# Redesigning a nanobody against a DUF7553 family protein

The target was a DUF7553 family protein from Halobacteria.

Target sequence: MEQERLDRARQELQWASEHADAHVRTQLESLEGGLFEEEEGTITKDDPGPKVDRVVEVMEKLDELEGEADHPDVAERIGSASDLLEAYLKNHPEDA

Starting nanobody, numbered sequentially along the chain: QVQLQESGGGLVQAGGSLTLSCAVSGLTISPSAMGWFRQAPGKEREFVAAIRWLTGGTYYTDSVKGRFTISRDNAKNTVFLQMNSLKPEDTAVYYCAADLQGVTLSLASEERYDYWGQGTQVTVSS

This is the structural model for those sequences.
């Protein structure tokens, strides 16, 4: 469920970046990379996902980009990604 | 039980300012988003402004951009709407709304919000 929310959020951001103008697309691609990409090397299924502080930072930038998008569908997908990341944070045990 | 109580409404001259407050009680968790809607006589209720609680990101309908500011006080579970440069067209009952579940609906959509206040009247005279 938590991983499913991350997967859906990534999908929303990928769709948004593919359909956004160049300004919004470049920033979305940078945010997706910084949030979801892992370091080179061994990747395991035990990946705990992105840290809370990083997710919140990305959400803040997504909220700004949502207001800058020139197409309603792009803005909607950015908003959905932000909502999914919030749901992920509410269920993520990292803060234990 | 979650309850929302608006205050700060009243009669003001065009060009004037008002600050609306919405106190939220009965919360067991922080809201996901809070918003302001308004309903003028004979019209449907319309979106005015919203704020995402976690990030502080703000959203406004076009007709109020640059004049209205939504803000929050996390410690008091209170949301505010600062209304400047008021026009007669801003006359309406203003409702505070809260989304506690964090659904993936537009922040401007009434269906996103589960809890609503009773409204406060704002009247702007020319």

All structures and shifts in binding described here were predicted by computer, and none was measured.

## The CDR2 and CDR3 loops

The first variant combined R52K in the binder's CDR2 with L105R in CDR3. Neither old residue had known contacts, because the starting design, the first incumbent, could not be placed reliably on the target. The variant was expected to be a weaker binder. Its placement was also uncertain, so no contact explained the decline.

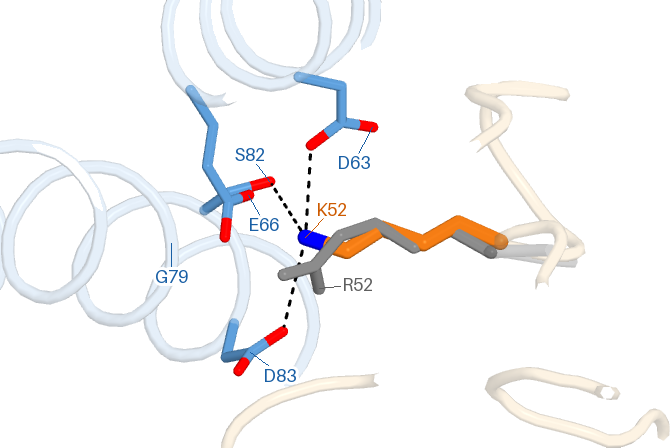
R52K near target D63, E66 and D83, with the old side chain in gray, the new one in orange and target residues in blue. Here and below, any dashes link polar atoms that lie close in one sampled model; the text follows the consensus of the predictions, so the two can differ.

Next, R52D alone reversed the charge at the same binder position. A weaker binder was expected, again with no dependable pose. The target is rich in acidic residues, so trading a positive charge for a negative one may have added repulsion.

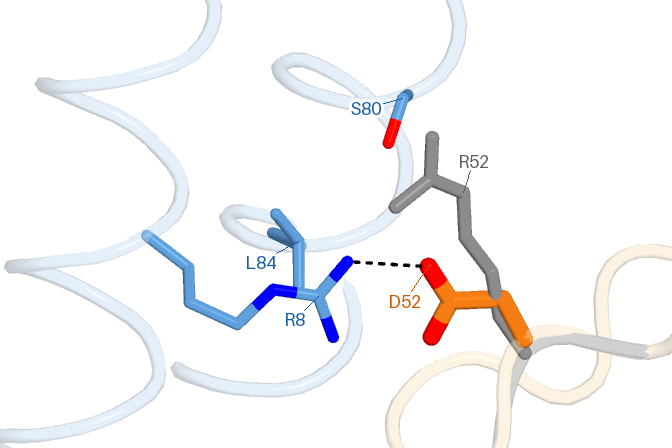
R52D near target R8, S80 and L84, with the old binder overlaid on the new pose.

L54G removed a CDR2 side chain whose partners were still unknown. This variant was expected to bind more weakly and remained unplaced. Glycine offers no side chain for packing and loosens a loop, and either effect could have mattered.

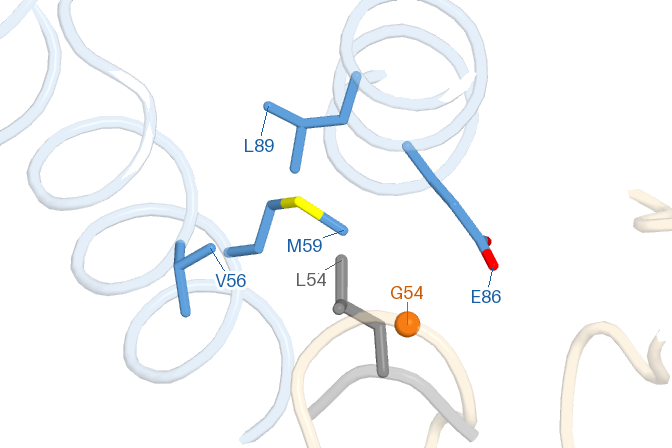
L54G beside target V56, M59, E86 and L89.

R52L made the CDR2 arginine nonpolar, while G102A added a methyl group in CDR3. Neither position had established contacts. The pair was expected to give a weaker binder, and without a trustworthy structure the effects of the two changes could not be separated.

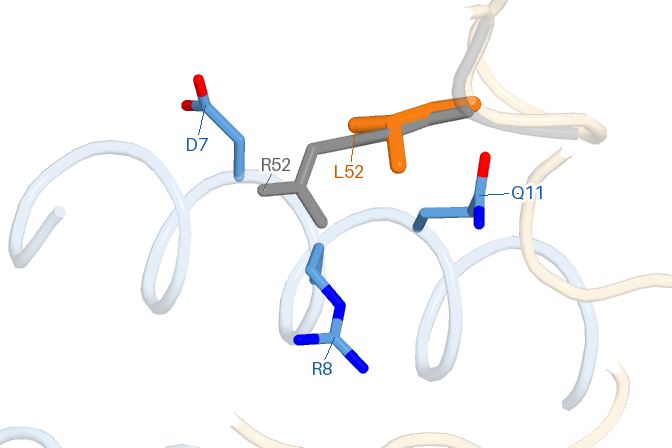
R52L near target D7, R8 and Q11, with the old binder overlaid on the new pose.

L54G returned alongside R112F, which replaced a CDR3 arginine of as yet unknown role with an aromatic ring. The expectation was a weaker binder, and no clear pose emerged. Since L54G had been unfavorable alone, this said little about R112F.

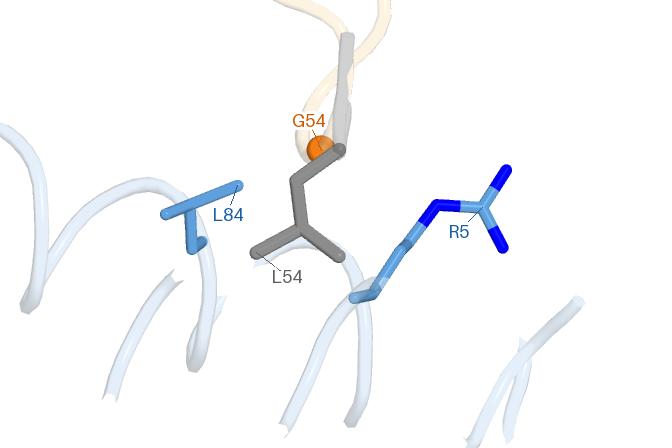
L54G near target R5 and L84, with the old binder overlaid on the new pose.

G57V in CDR2 and S106L in CDR3 replaced two small residues, both without defined partners, with branched nonpolar ones. This variant was expected to be a stronger binder and became the incumbent. It also had a credible pose on the target's helices, where binder V57 rested against target D63 and E64, and binder L106 against target E76. Even acidic side chains have methylene groups that a nonpolar neighbor can cover, so added packing probably helped, though neither change was tested alone.

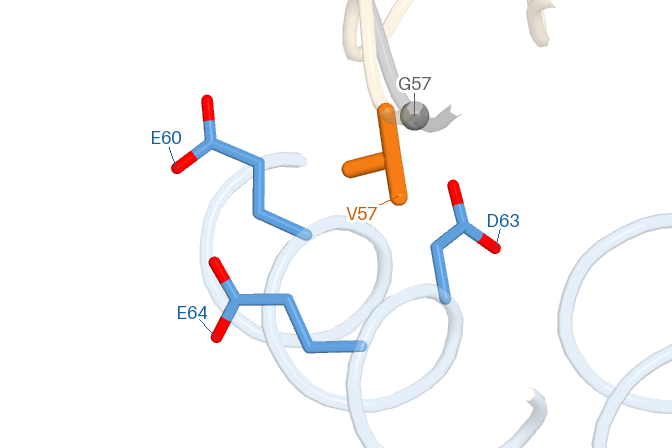
G57V beside target E60, D63 and E64.

## CDR1 and the neighboring loops

S32F put an aromatic ring in CDR1, where the serine had formed a hydrogen bond with target E86. The variant was expected to be about as strong a binder as the incumbent, which stayed in place. F32 lay against target E86, A87 and K90. Elsewhere, the backbone of binder S30 gained a hydrogen bond to target K90 and binder L54 met target E86, while binder Y59 lost its packing on target D63. The gains and losses seem to have roughly cancelled.

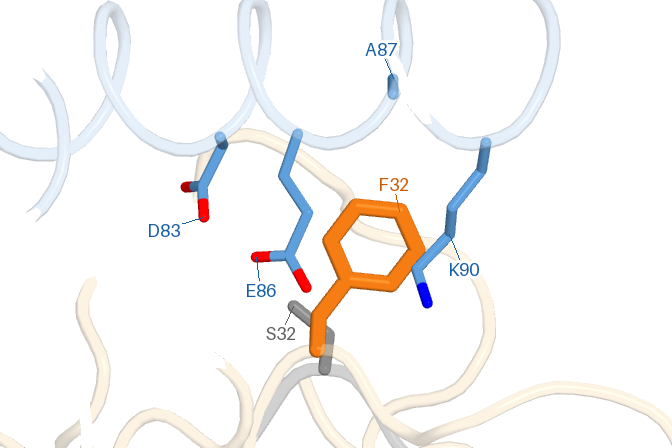
S32F with target D83, E86, A87 and K90.

P31H in CDR1 was paired with R52W. The proline had only grazed target E86, whereas the arginine had packed against target D63 and formed salt bridges with D63, E66 and D83. A much weaker binder was expected, and the pose became unreliable. Tryptophan cannot balance that cluster of negative charge, which offered a likely reason, although losing the rigid proline may also have hurt.

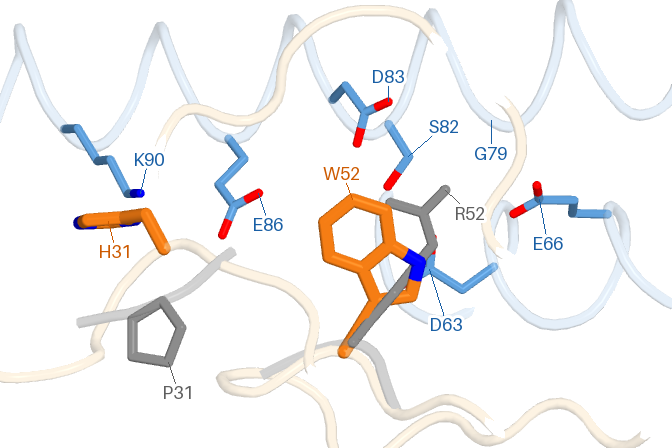
R52W and P31H overlaid on the earlier pose, near target D63, E66, D83, E86 and K90.

S32F was then combined with L107Y in CDR3. In the incumbent, binder S32 was hydrogen-bonded to target E86 and binder L107 just brushed target E66. This variant was expected to be a far weaker binder and could not be placed with confidence. Because S32F alone had been neutral, suspicion fell on the tyrosine.

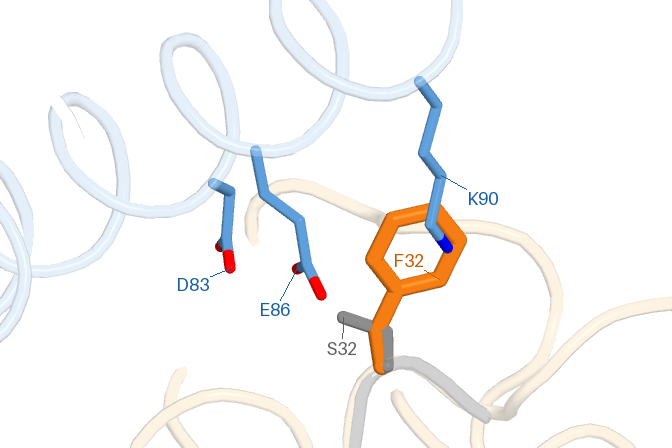
S32F overlaid on the earlier pose, beside target D83, E86 and K90.

L107Y by itself altered only the leucine that skimmed target E66. It too was expected to be a much weaker binder, with no settled pose, so this change was enough to do the damage. So light a contact hardly explained the loss. The leucine may have supported the shape of CDR3, or the larger ring may have crowded the interface.

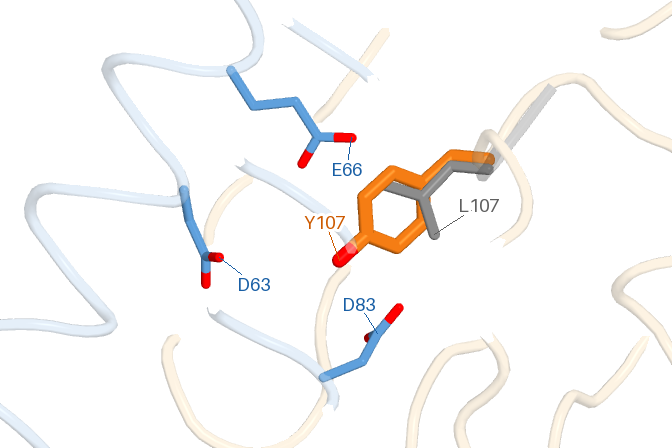
L107Y overlaid on the earlier pose, near target D63, E66 and D83.

Another variant joined S32F, at the serine bonded to target E86, with Q101G, at a CDR3 glutamine that had no lasting contact with the target. It was expected to be neither a stronger nor a weaker binder, and the incumbent remained. F32 again covered target E86, A87 and K90, and the backbone of binder S30 again reached K90. G101 made no steady contact either, suggesting that this side chain contributed little.

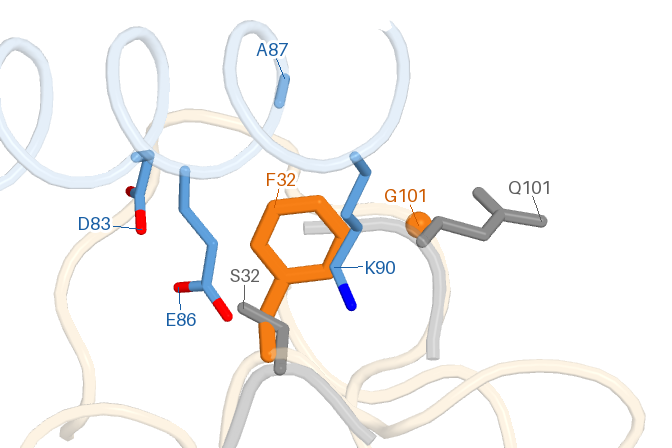
S32F and Q101G, with target D83, E86, A87 and K90.

## Around target S80 and D83

S32F was next paired with T104S in CDR3. Binder S32 had its hydrogen bond to target E86, and binder T104 had packed against target S80 and D83. The combination was expected to be a stronger binder, and both changes entered the incumbent.

The smaller S104 still touched target S80 and now formed a hydrogen bond with it, while F32 spread across target D83, E86, A87 and K90. Binder S30 bonded to target K90 through its backbone, binder L54 met target E86, and binder Y59 met target G67. As S32F alone had made no clear difference, T104S seemed to tip the balance, perhaps because dropping a methyl group let the hydroxyl align better. Whether it needed F32 was not tested.

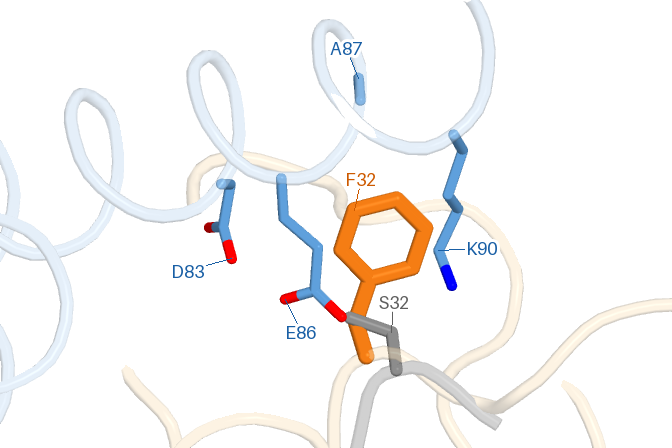
S32F beside target D83, E86, A87 and K90.

R112K exchanged one positive side chain for another in CDR3, where the arginine had formed a salt bridge with target D83. The result was expected to be a stronger binder and took over as the incumbent. K112 made the same salt bridge, so the contacts did not account for the gain. Lysine's smaller charged group may simply have fitted better.

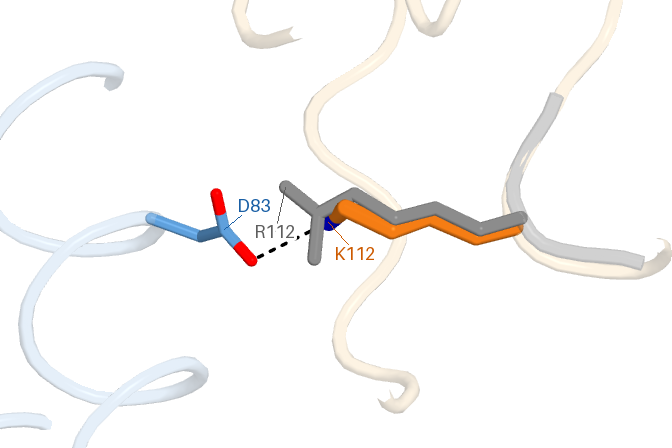
R112K and target D83.

## The edges and center of the interface

L105S and L107Y altered two CDR3 leucines that had made only glancing contact, with target E76 and E66 respectively. A far weaker binder was expected, and no reliable pose remained. L107Y had already been damaging alone, so the effect of L105S could not be read.

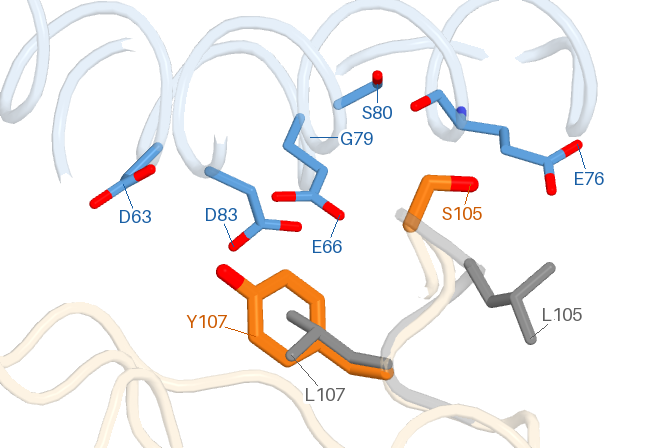
L107Y and L105S overlaid on the earlier pose, near target D63, E66, E76 and S80.

S30A in CDR1 came with L54N in CDR2. The serine's backbone had been hydrogen-bonded to target K90, and the leucine had leaned on target M59 and E86. This variant was expected to be a much weaker binder, and its position on the target became uncertain. Alanine can make the same backbone bond, so the likelier cause was putting a polar asparagine against methionine. That reading agreed with the earlier L54G result, though neither change was isolated here.

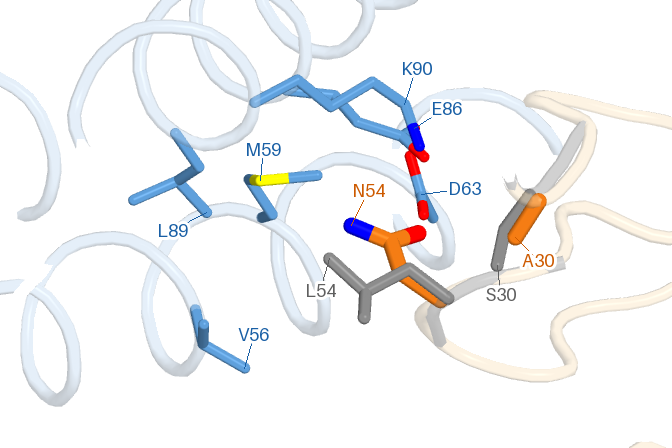
L54N and S30A overlaid on the earlier pose, near target M59, E86, L89 and K90.

L107Y was tried alone on the updated incumbent, whose leucine still made only slight contact with target E66. Once more the variant was expected to be a far weaker binder and lacked a dependable pose. The changes adopted in the meantime had evidently not made tyrosine acceptable.

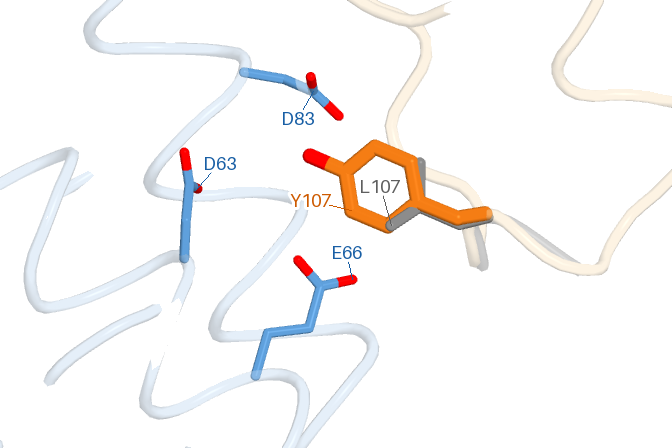
L107Y overlaid on the earlier pose, beside target D63, E66 and D83.

R52H was combined with L106P. Binder R52 had held salt bridges to target D63, E66 and D83, and binder L106 had rested on target A75 and E76. The pair was expected to make a much weaker binder, and no convincing complex was found. Histidine is shorter than arginine and mostly uncharged at neutral pH, while proline restricts the backbone and has less reach than leucine. Either change could have been responsible.

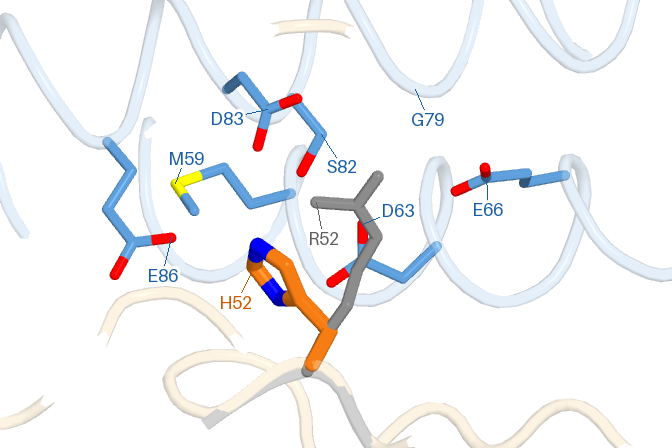
R52H overlaid on the earlier pose, near target D63, E66 and D83.

P31L and S104L introduced leucines into CDR1 and CDR3. The proline had lightly touched target E86 and K90, and the serine had packed against target S80 and formed a hydrogen bond with it. The expectation was a far weaker binder, with no secure pose. Leucine at 104 removed the hydroxyl and added bulk where a small residue had seemed to fit best, but a change in the shape of CDR1 could also have contributed.

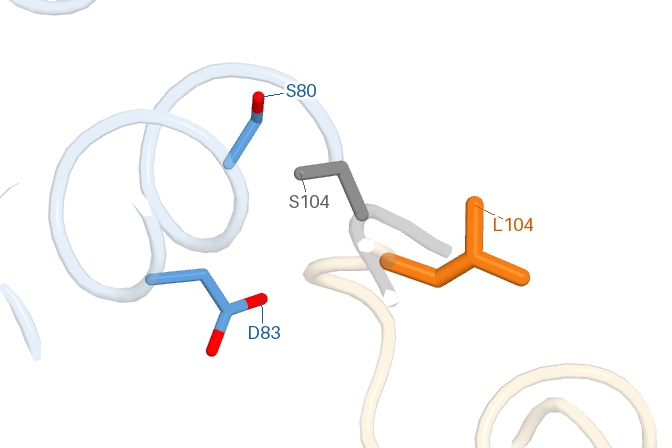
S104L overlaid on the earlier pose, beside target S80 and D83.

## The interface as a whole

The best design overall was the incumbent established by R112K, which also carried S32F, G57V, T104S and S106L. It was expected to be a much stronger binder than the starting nanobody, although its modelled interface was only moderately certain.

Final sequence: QVQLQESGGGLVQAGGSLTLSCAVSGLTISPFAMGWFRQAPGKEREFVAAIRWLTGVTYYTDSVKGRFTISRDNAKNTVFLQMNSLKPEDTAVYYCAADLQGVSLLLASEEKYDYWGQGTQVTVSS

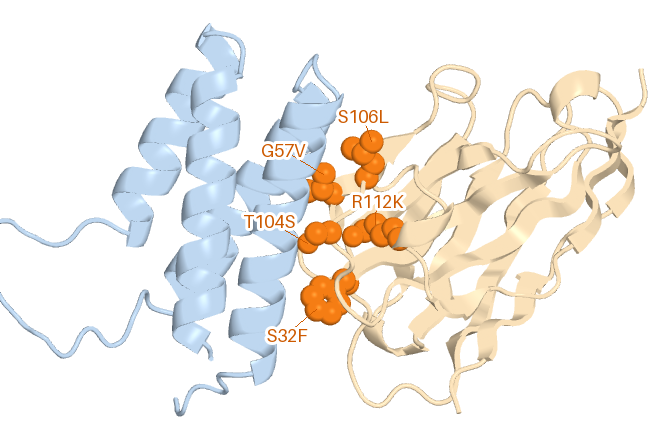
The whole final complex, with the target in pale blue, the binder in pale orange and side chains that differ from the start as orange spheres.

The predictions favored positive charge facing this acidic, helical surface. Binder R52 bridged target D63, E66 and D83, and every variant that replaced it was expected to bind more weakly, even one with lysine, though most carried a second change. At binder position 112, lysine was preferred to arginine opposite target D83. Binder D99 also sat near D83, a possible source of repulsion that no variant explored.

Around these charges, the predictions favored nonpolar packing: binder L54 on target M59 and E86, V57 on D63 and E64, and L106 on A75 and E76. Binder F32 covered the target's D83, E86, A87 and K90, but brought no clear benefit alone. A small hydroxyl side chain suited binder position 104, facing target S80. Further hydrogen bonds linked binder T55 to target D63, binder Y59 to the backbone of D63, and the binder's S30 backbone to target K90.

The clearest things to avoid, by these predictions, were tyrosine at binder position 107, aspartate at 52 and glycine at 54, each unfavorable alone. Paired changes also argued for caution in replacing P31, enlarging S104 or putting proline at 106. As L107 showed, a binder residue that scarcely met the target was not necessarily free to change.